# Substitutions in a nanobody against a Nocardia minor tail protein

The target is a minor tail protein from Nocardia, possibly a single domain of it: MPMIVVTGGESFQPSGMNKNGTQKLTGSWAEITGWTADTGNYPGSTLSGNGLRAQGSNPNASVNATLAFSGASGTGPTQQARILVNGTVVATGQQLIGASGTLTASATVALSEGDVVTVQAFGTAQLSGWESTISAAGSHVRIT

The starting nanobody, numbered sequentially rather than by an antibody scheme, is: EVQLVESGGGLVQAGGSLRLSCVASGIIISDDKMAWYRQPPGNERDWVATIKGDIALYADSVKGRFTVSRDNAKNTLYLQMNSLEPEDTATYYCWDDDEAIWGQGTLVTVSS

Modelled complex:
Amino acid sequence: MPMIVVTGGESFQPSGMNKNGTQKLTGSWAEITGWTADTGNYPGSTLSGNGLRAQGSNPNASVNATLAFSGASGTGPTQQARILVNGTVVATGQQLIGASGTLTASATVALSEGDVVTVQAFGTAQLSGWESTISAAGSHVRIT
Amino acid sequence: EVQLVESGGGLVQAGGSLRLSCVASGIIISDDKMAWYRQPPGNERDWVATIKGDIALYADSVKGRFTVSRDNAKNTLYLQMNSLEPEDTATYYCWDDDEAIWGQGTLVTVSS
């Protein structure tokens, strides 16, 4: 007879949030704001301020941030994103040069129930005020 | 409802000229930072030119051949493209930075 294995429910659940509205980057690291929890695709997701709460614990949680940017002007504009957990930077993505594109940052980190994941970004441009804009479409954070 | 609508694209022989228009509705663009971008087939959208007030900047690849301008009475941004080359082939997009919106694009094809 095969052994019947009974497993409890997963203590860790994936979570997601999607950006609403746009956000103009500046020459300083700034928190990315304007998020909505993606409860349709990631049931149970909740936010704390501008951060995504972890659901349950996972010693090797995958955290991925994606920010779509556009509208930078001039020669050599740059953009870069980073992930923070409870206010501590855990990953900094590659700097991209260009007027549009997609920023990414990824980390594998231990997360506990209620830990808060936030994203910061930073941009440069030839003239002040000519930095890129983060768009709503294509901008999201996932904890899986 | 705020919109930018580009027009004036088409097929042109190398060495030719085109003027693109971007007509704004739902906003007044007179002092906005406005830009043109282009997306060559299969590639990312590249910056072409930006205007704010009397200041205009151009990508090196178009400097001297393209001129961005604005007609406030018509609420319209223009891109005059001269001495067109096949590598100028792209969909051209208008961007209003103050509103953070794109137009839908107009296709320019430059044949050799």

All structures and effects here are computed rather than measured, and each outcome rests on how a structure prediction model rates the interface.

## Trial 1: threonine in place of Asp32, glycine in place of Thr50

What follows from removing a CDR1 charge and a CDR2 side chain? The nanobody is predicted to bind more tightly, and this becomes the working design. Position 32 has no steady contact either way. Thr50 hydrogen-bonded to the target's Ser73 and lay against Trp130, which glycine only grazes. The freed space may let neighbors settle: the binder's Lys52 now meets the target's Trp130, and its Lys33 leaves the like-charged Lys24 and bonds to the Gly71 backbone. Neither substitution can be credited alone.

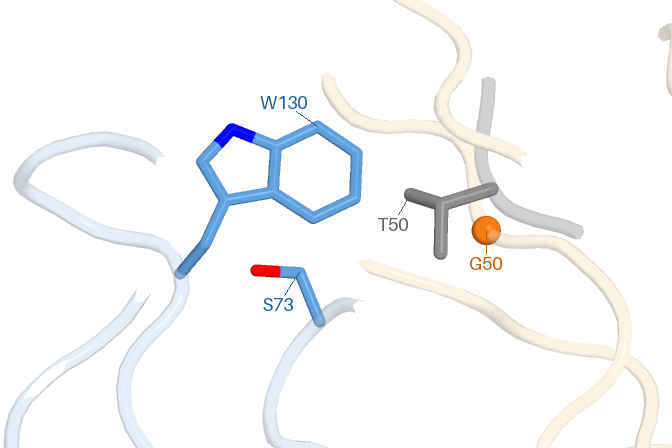
Glycine in place of Thr50 near Ser73 and Trp130, with the old side chain gray, the new residue orange and target residues blue. Here and below, any dashes link polar atoms that lie close in one sampled model; the text goes by what most predictions agree on, which may be fewer bonds.

## Trial 2: histidine in place of Leu57, leucine in place of Trp95

Can CDR2 gain a ring while CDR3 loses one? Predicted affinity falls sharply, so the working design stays. Leu57 rested on the target's Gln126, Leu127 and Trp130, and Trp95 covered Ser70 and Gly71. The variant cannot be placed reliably, but leucine may be too small to replace a broad ring lying over glycine.

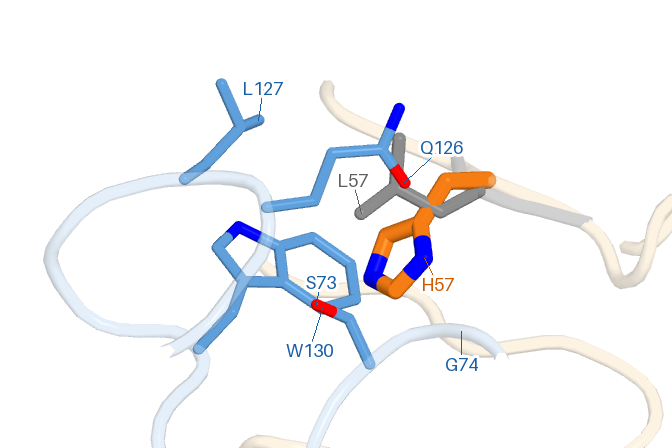
Histidine in place of Leu57, laid onto the earlier pose near the target's Gln126, Leu127 and Trp130.

## Trial 3: leucine in place of Ile51, arginine in place of Leu57

How does CDR2 take an isomer swap and a positive charge? The calculation disfavors the pair, which is dropped, and the pose becomes uncertain. Ile51 only brushed the target's Trp130, so the likelier cause is arginine's charge beside the nonpolar Leu127 and Trp130.

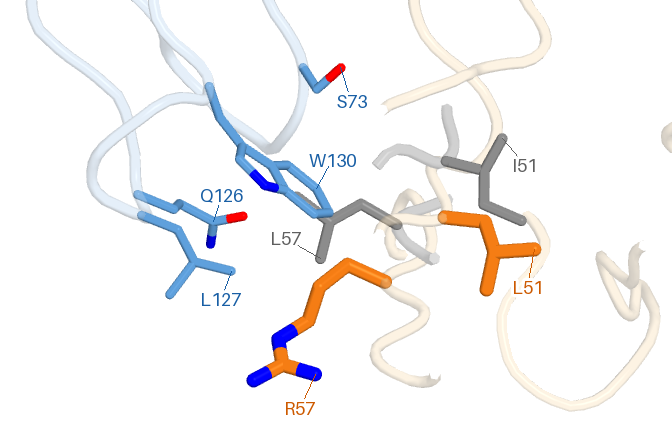
Leucine in place of Ile51 and arginine in place of Leu57, with the target's Gln126, Leu127 and Trp130.

## Trial 4: phenylalanine in place of Lys33, leucine in place of Lys52

What if lysines in CDR1 and CDR2 turn hydrophobic? Binding is predicted to be much weaker, and both lysines stay. Each lay against the target's Trp130, and Lys33 also hydrogen-bonded to the backbone of Gly71, Trp130 and Glu131. No dependable pose emerges, though phenylalanine's inability to donate hydrogen bonds may contribute.

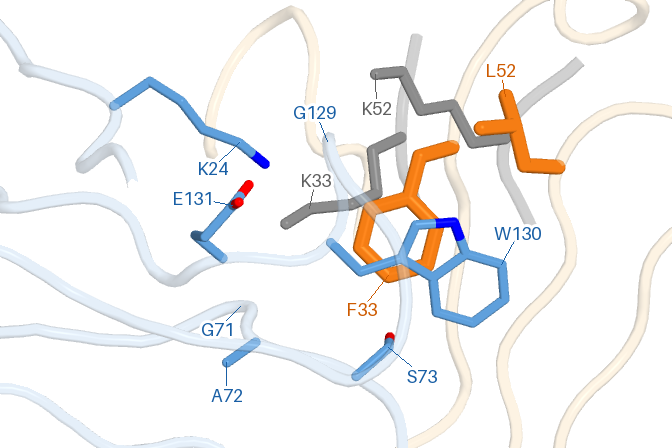
Phenylalanine in place of Lys33 and leucine in place of Lys52, near the target's Gly71, Trp130 and Glu131.

## Trial 5: methionine in place of Ile51, histidine in place of both Leu57 and Asp97

How do these CDR2 and CDR3 substitutions fare together? They are predicted to be neutral and are not kept. Met51 stays peripheral, while His57 holds the target's Leu127 and Trp130 but loses Gln126. Asp97 had a salt bridge to the target's Lys24 and a hydrogen bond to Thr133. His97 instead leans on Lys24 and Trp130 and bonds to the backbone of Gly71, Gly129 and Glu131, perhaps compensating. Since His57 is tolerated here, suspicion in trial 2 shifts toward the loss of Trp95.

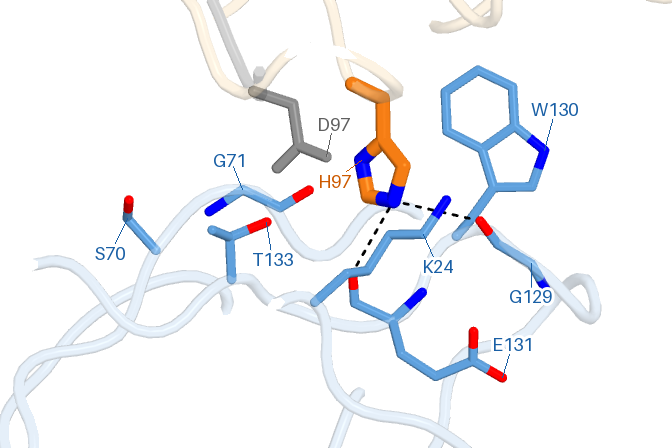
Histidine in place of Asp97, with the target's Lys24, Gly71, Gly129, Trp130 and Glu131.

## Trial 6: histidine in place of Lys33, phenylalanine in place of Gly50, glutamine in place of Asp97

What does a substitution in each CDR do? The result is far inferior by the score and is set aside, with no trustworthy pose. Phenylalanine may crowd the target's Trp130, glutamine cannot form a salt bridge with Lys24, and histidine lacks lysine's reach. Their separate effects are unknown.

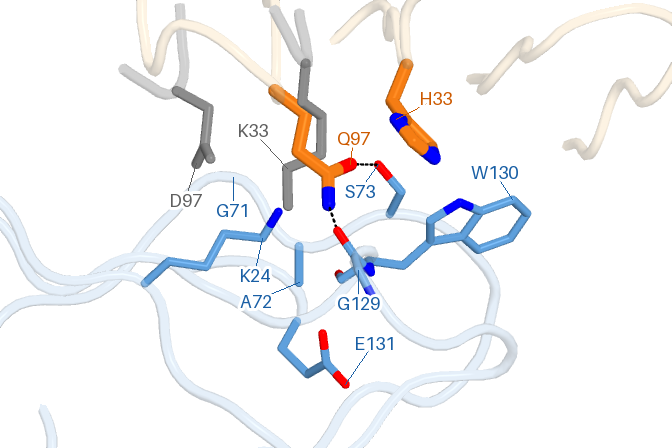
Histidine in place of Lys33 and glutamine in place of Asp97, near the target's Lys24, Gly71 and Trp130.

## Trial 7: leucine in place of both Ile55 and Ala100, glycine in place of Leu57

Can hydrophobic bulk be redistributed across CDR2 and CDR3? Predicted affinity drops steeply, and nothing carries forward. Ile55 touched the target's Trp130, and Ala100 touched Thr22. The new contacts are unresolved, but glycine at 57 leaves no side chain to cover the target's Leu127 and Trp130, a plausible cost.

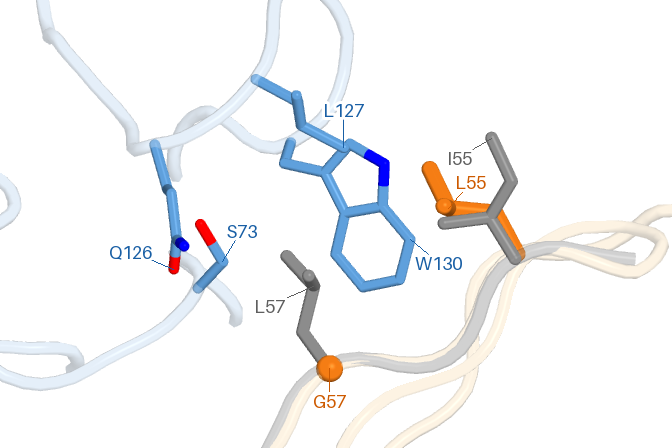
Leucine in place of Ile55 and glycine in place of Leu57, laid onto the earlier pose by the target's Leu127 and Trp130.

## Trial 8: leucine in place of Ile55, valine in place of Leu57

What about two conservative CDR2 substitutions? They are predicted to be deleterious and are discarded. Both original residues met the target's Trp130, and the variant has no settled pose. Valine is shorter and leucine branches differently from isoleucine, so shape may matter as well as hydrophobicity.

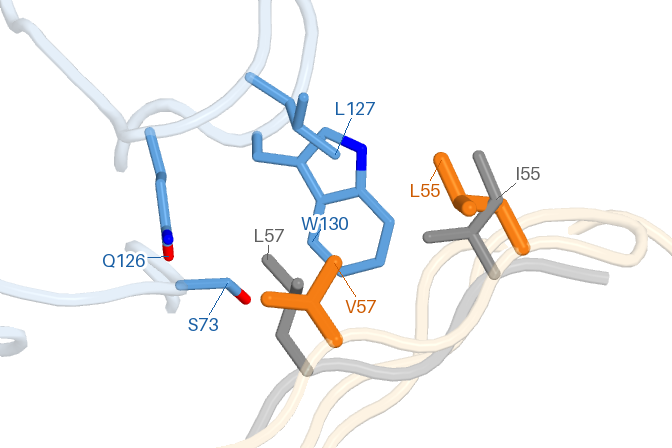
Leucine in place of Ile55 and valine in place of Leu57, with the target's Gln126, Leu127 and Trp130.

## Trial 9: arginine in place of Gly50, leucine in place of Asp97, asparagine in place of Asp98

What happens when CDR2 gains a positive charge and CDR3 loses two acids? The calculation strongly disfavors this variant, leaving the working design unchanged. Both aspartates formed salt bridges with the target's Lys24, which neither replacement can do. Arginine may also crowd position 50, though no reliable pose confirms it.

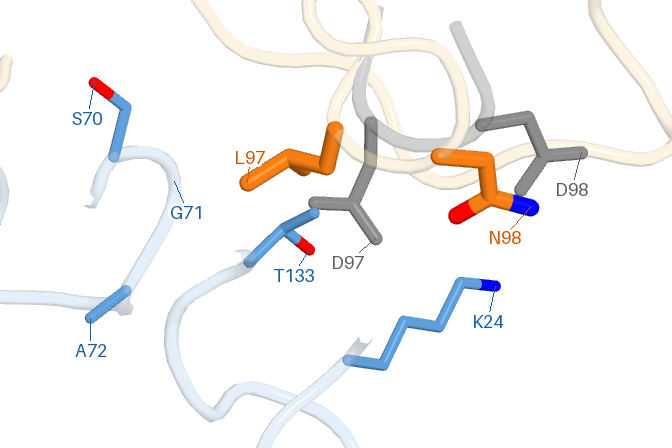
Leucine in place of Asp97 and asparagine in place of Asp98, laid onto the earlier pose near the target's Lys24 and Thr133.

## Trial 10: leucine in place of Ile28, valine in place of Asp97

How do aliphatic substitutions in CDR1 and CDR3 perform? The nanobody is predicted to bind far more weakly, and neither is retained. Its pose is uncertain, but Ile28 had no lasting contact, which points toward position 97. Valine's side chain offers neither charge nor hydrogen bonds to the target's Lys24 and Thr133.

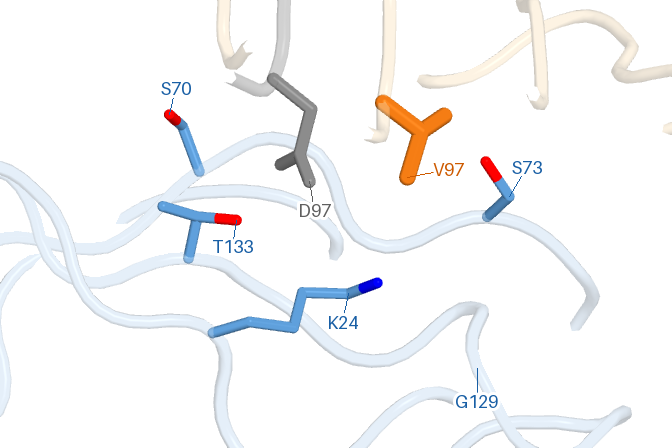
Valine in place of Asp97, with the target's Lys24 and Thr133.

## Trial 11: arginine in place of Leu57, tyrosine in place of Trp95

Does a different CDR3 aromatic work alongside a charged CDR2 residue? The pair is much inferior by the score and is dropped. With no credible pose, one can only infer that arginine again suits the target's Leu127 and Trp130 poorly, or that tyrosine covers Ser70 and Gly71 less fully.

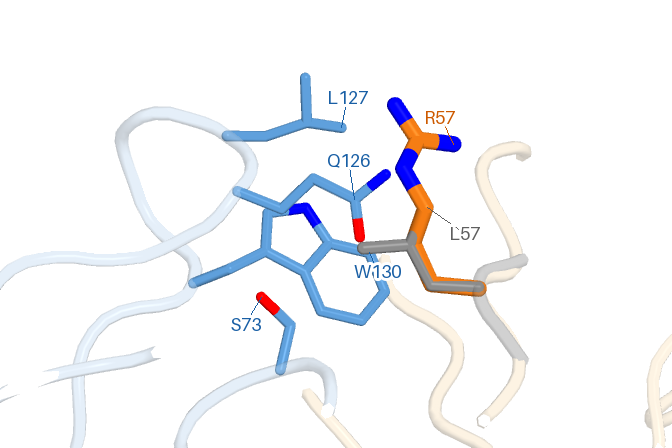
Arginine in place of Leu57, laid onto the earlier pose beside the target's Gln126, Leu127 and Trp130.

## Trial 12: leucine in place of Ile55, phenylalanine in place of Leu57

Is a larger hydrophobe useful in CDR2? Predicted affinity falls a long way, so the working design stands. The variant's placement is unclear, and phenylalanine may be too bulky beside the target's Leu127 and Trp130. However, Leu55 also appears in trials 7 and 8 and could contribute to all three losses.

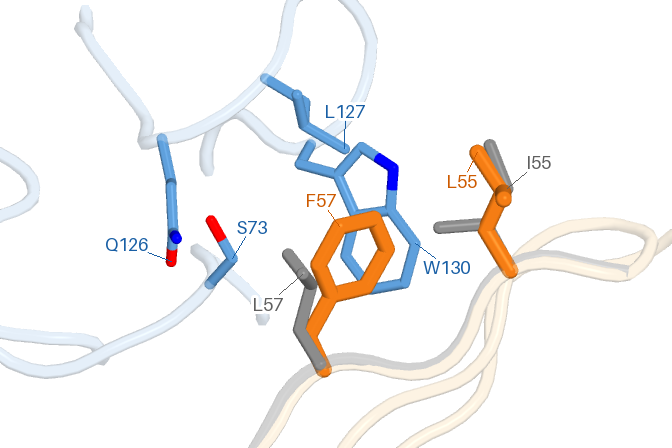
Leucine in place of Ile55 and phenylalanine in place of Leu57, laid onto the earlier pose near the target's Leu127 and Trp130.

## Trial 13: tryptophan in place of Lys33, leucine in place of Asp98

What if charges in CDR1 and CDR3 give way to hydrophobic bulk? This is predicted to be highly deleterious and is not adopted. It removes Lys33's bonds to the target backbone and Asp98's salt bridge to the target's Lys24. Tryptophan may not fit between the target's Gly71 and Trp130, although the pose is too doubtful to tell.

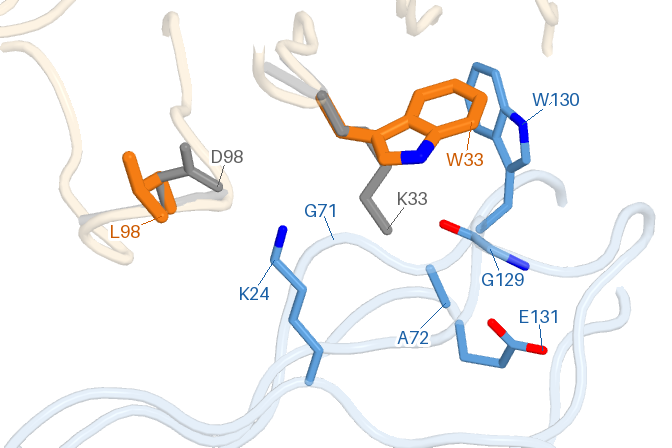
Tryptophan in place of Lys33 and leucine in place of Asp98, laid onto the earlier pose with the target's Lys24, Gly71 and Trp130.

## Trial 14: serine in place of Ala56, glutamate in place of Asp97

What comes of a CDR2 hydroxyl and a longer CDR3 acid? The calculation favors them, and both enter the working design. Position 56 makes no steady contact before or after. Glu97 keeps the salt bridge to the target's Lys24 and the hydrogen bond to Thr133, and its longer chain now rests against both. The binder's Trp95 gains a bond to the target's Ser70, while Asp98 loses its salt bridge and Ala100 leaves the target's Thr22. Glutamate's reach may help, but it is not tested alone.

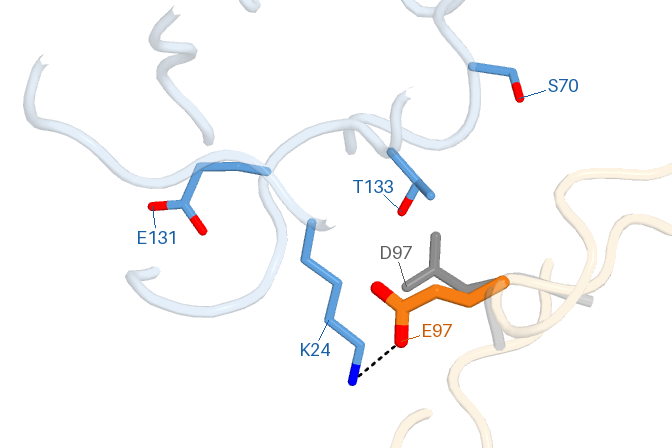
Glutamate in place of Asp97, with the target's Lys24, Ser70 and Thr133.

## Trial 15: leucine in place of Ile51, tyrosine in place of Asp98

How much do these CDR2 and CDR3 side chains matter? Predicted affinity is essentially unchanged, and the working design stays. Leu51 grazes the target's Trp130 as isoleucine did, supporting the suspicion of Arg57 in trial 3. Position 98 bonds to the target's Thr22 through its own backbone, which tyrosine preserves.

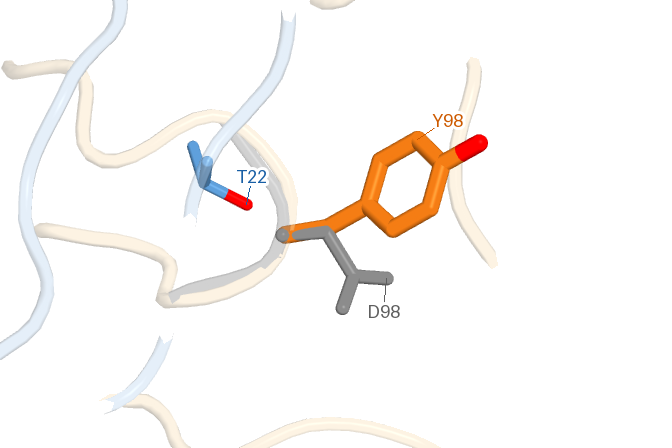
Tyrosine in place of Asp98, beside the target's Thr22.

## Trial 16: glutamine in place of Lys33, isoleucine in place of Leu57, valine in place of Trp95

How does the design respond to these substitutions across all three CDRs? Much weaker binding is predicted, and none is kept. All three original residues touched the target, and the variant has no clear pose. Valine probably leaves the target's Ser70 and Gly71 uncovered, but the other substitutions may share the cost.

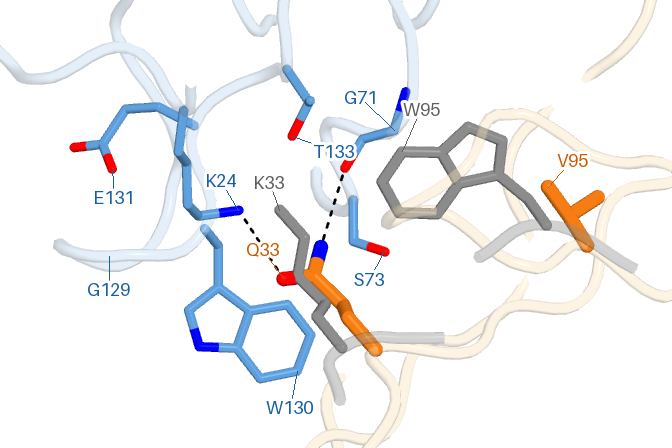
Glutamine in place of Lys33 and valine in place of Trp95, near the target's Gly71, Trp130 and Glu131.

## Trial 17: histidine in place of Lys33, methionine in place of Leu57, aspartate in place of Glu97

What do a small ring in CDR1, a flexible chain in CDR2 and a shorter CDR3 acid achieve? The combination is predicted to be beneficial and becomes the working design. His33 trades lysine's backbone bonds for a hydrogen bond to the target's Ser73, nestling against Ala72, Ser73 and Trp130. Met57 reaches the target's Gln126 as well as Leu127 and Trp130. Asp97 retains the salt bridge to the target's Lys24 but loses Thr133.

Credit cannot be divided among the three. Still, His33 is accommodated here, suggesting that its companions caused the loss in trial 6.

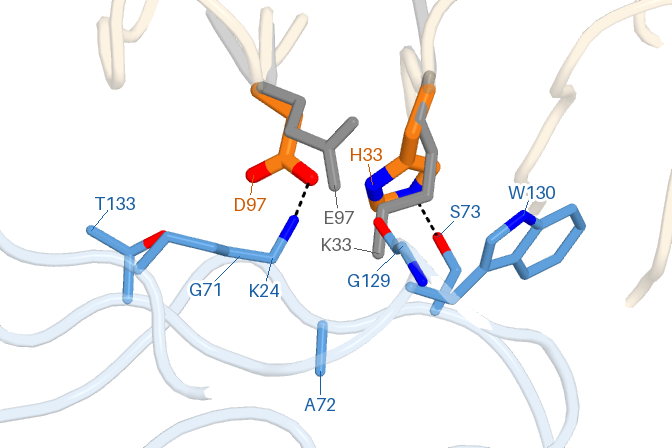
Histidine in place of Lys33 and aspartate in place of Glu97, with the old binder laid onto the new pose near the target's Lys24, Ser73 and Trp130.

## Trial 18: tyrosine in place of Met57, histidine in place of Trp95

What do these polar rings do in CDR2 and CDR3? Predicted affinity falls heavily, and both are rejected. Met57 spanned the target's Gln126, Leu127 and Trp130, while Trp95 lay on Gly71 and Thr133 and bonded to the Gly71 backbone. The pose is unresolved, but tyrosine may be too large and histidine too small.

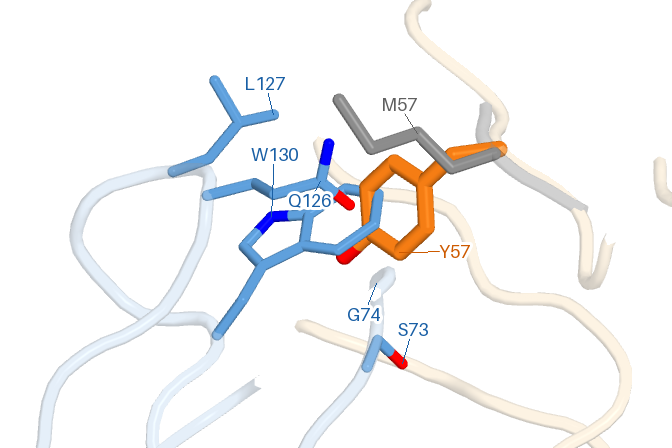
Tyrosine in place of Met57, laid onto the earlier pose by the target's Gln126, Leu127 and Trp130.

## What the predictions favor against this target

The best design comes from trial 17 and differs from the start at Thr32, His33, Gly50, Ser56 and Met57. It is predicted to bind much more tightly than the start, with moderate confidence in the interface.

Its sequence is: EVQLVESGGGLVQAGGSLRLSCVASGIIISDTHMAWYRQPPGNERDWVAGIKGDISMYADSVKGRFTVSRDNAKNTLYLQMNSLEPEDTATYYCWDDDEAIWGQGTLVTVSS

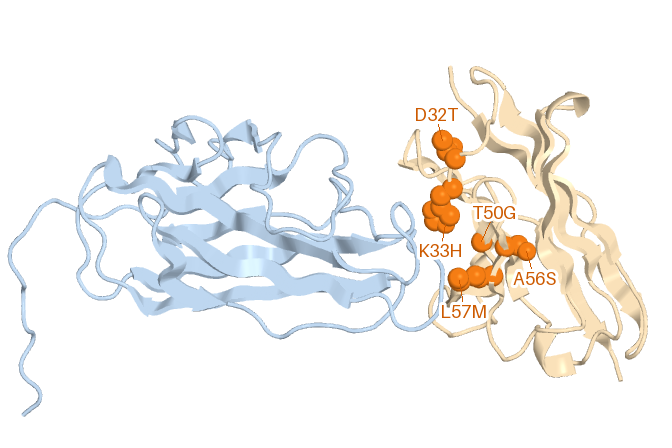
The final complex, with the target pale blue, the binder pale orange and side chains that differ from the start as orange spheres.

Around the target's Leu127 and Trp130, the predictions favor medium-sized binder side chains: Ile55, and methionine or leucine at 57, where histidine is also tolerated. The binder's Lys52 also lies on the target's Trp130. Position 33 suits a hydrogen-bonding histidine or lysine, and position 50 appears to need little bulk.

The target's loop from Gly71 to Gly74 is met by aromatics that also hydrogen-bond: the binder's Trp95 and the framework residues Tyr37 and Trp47, neither of which is varied here. Opposite the target's Lys24, the predictions favor an acid at 97, although histidine can compensate through other contacts. Positions 51 and 98 appear more forgiving.

Disfavored variants replace Trp95 or Ile55, or carry large aromatics at 33 or 57, arginine or very short residues at 57, bulk at 50, or aliphatic side chains at 97. Because every trial combines substitutions, these preferences remain inferences.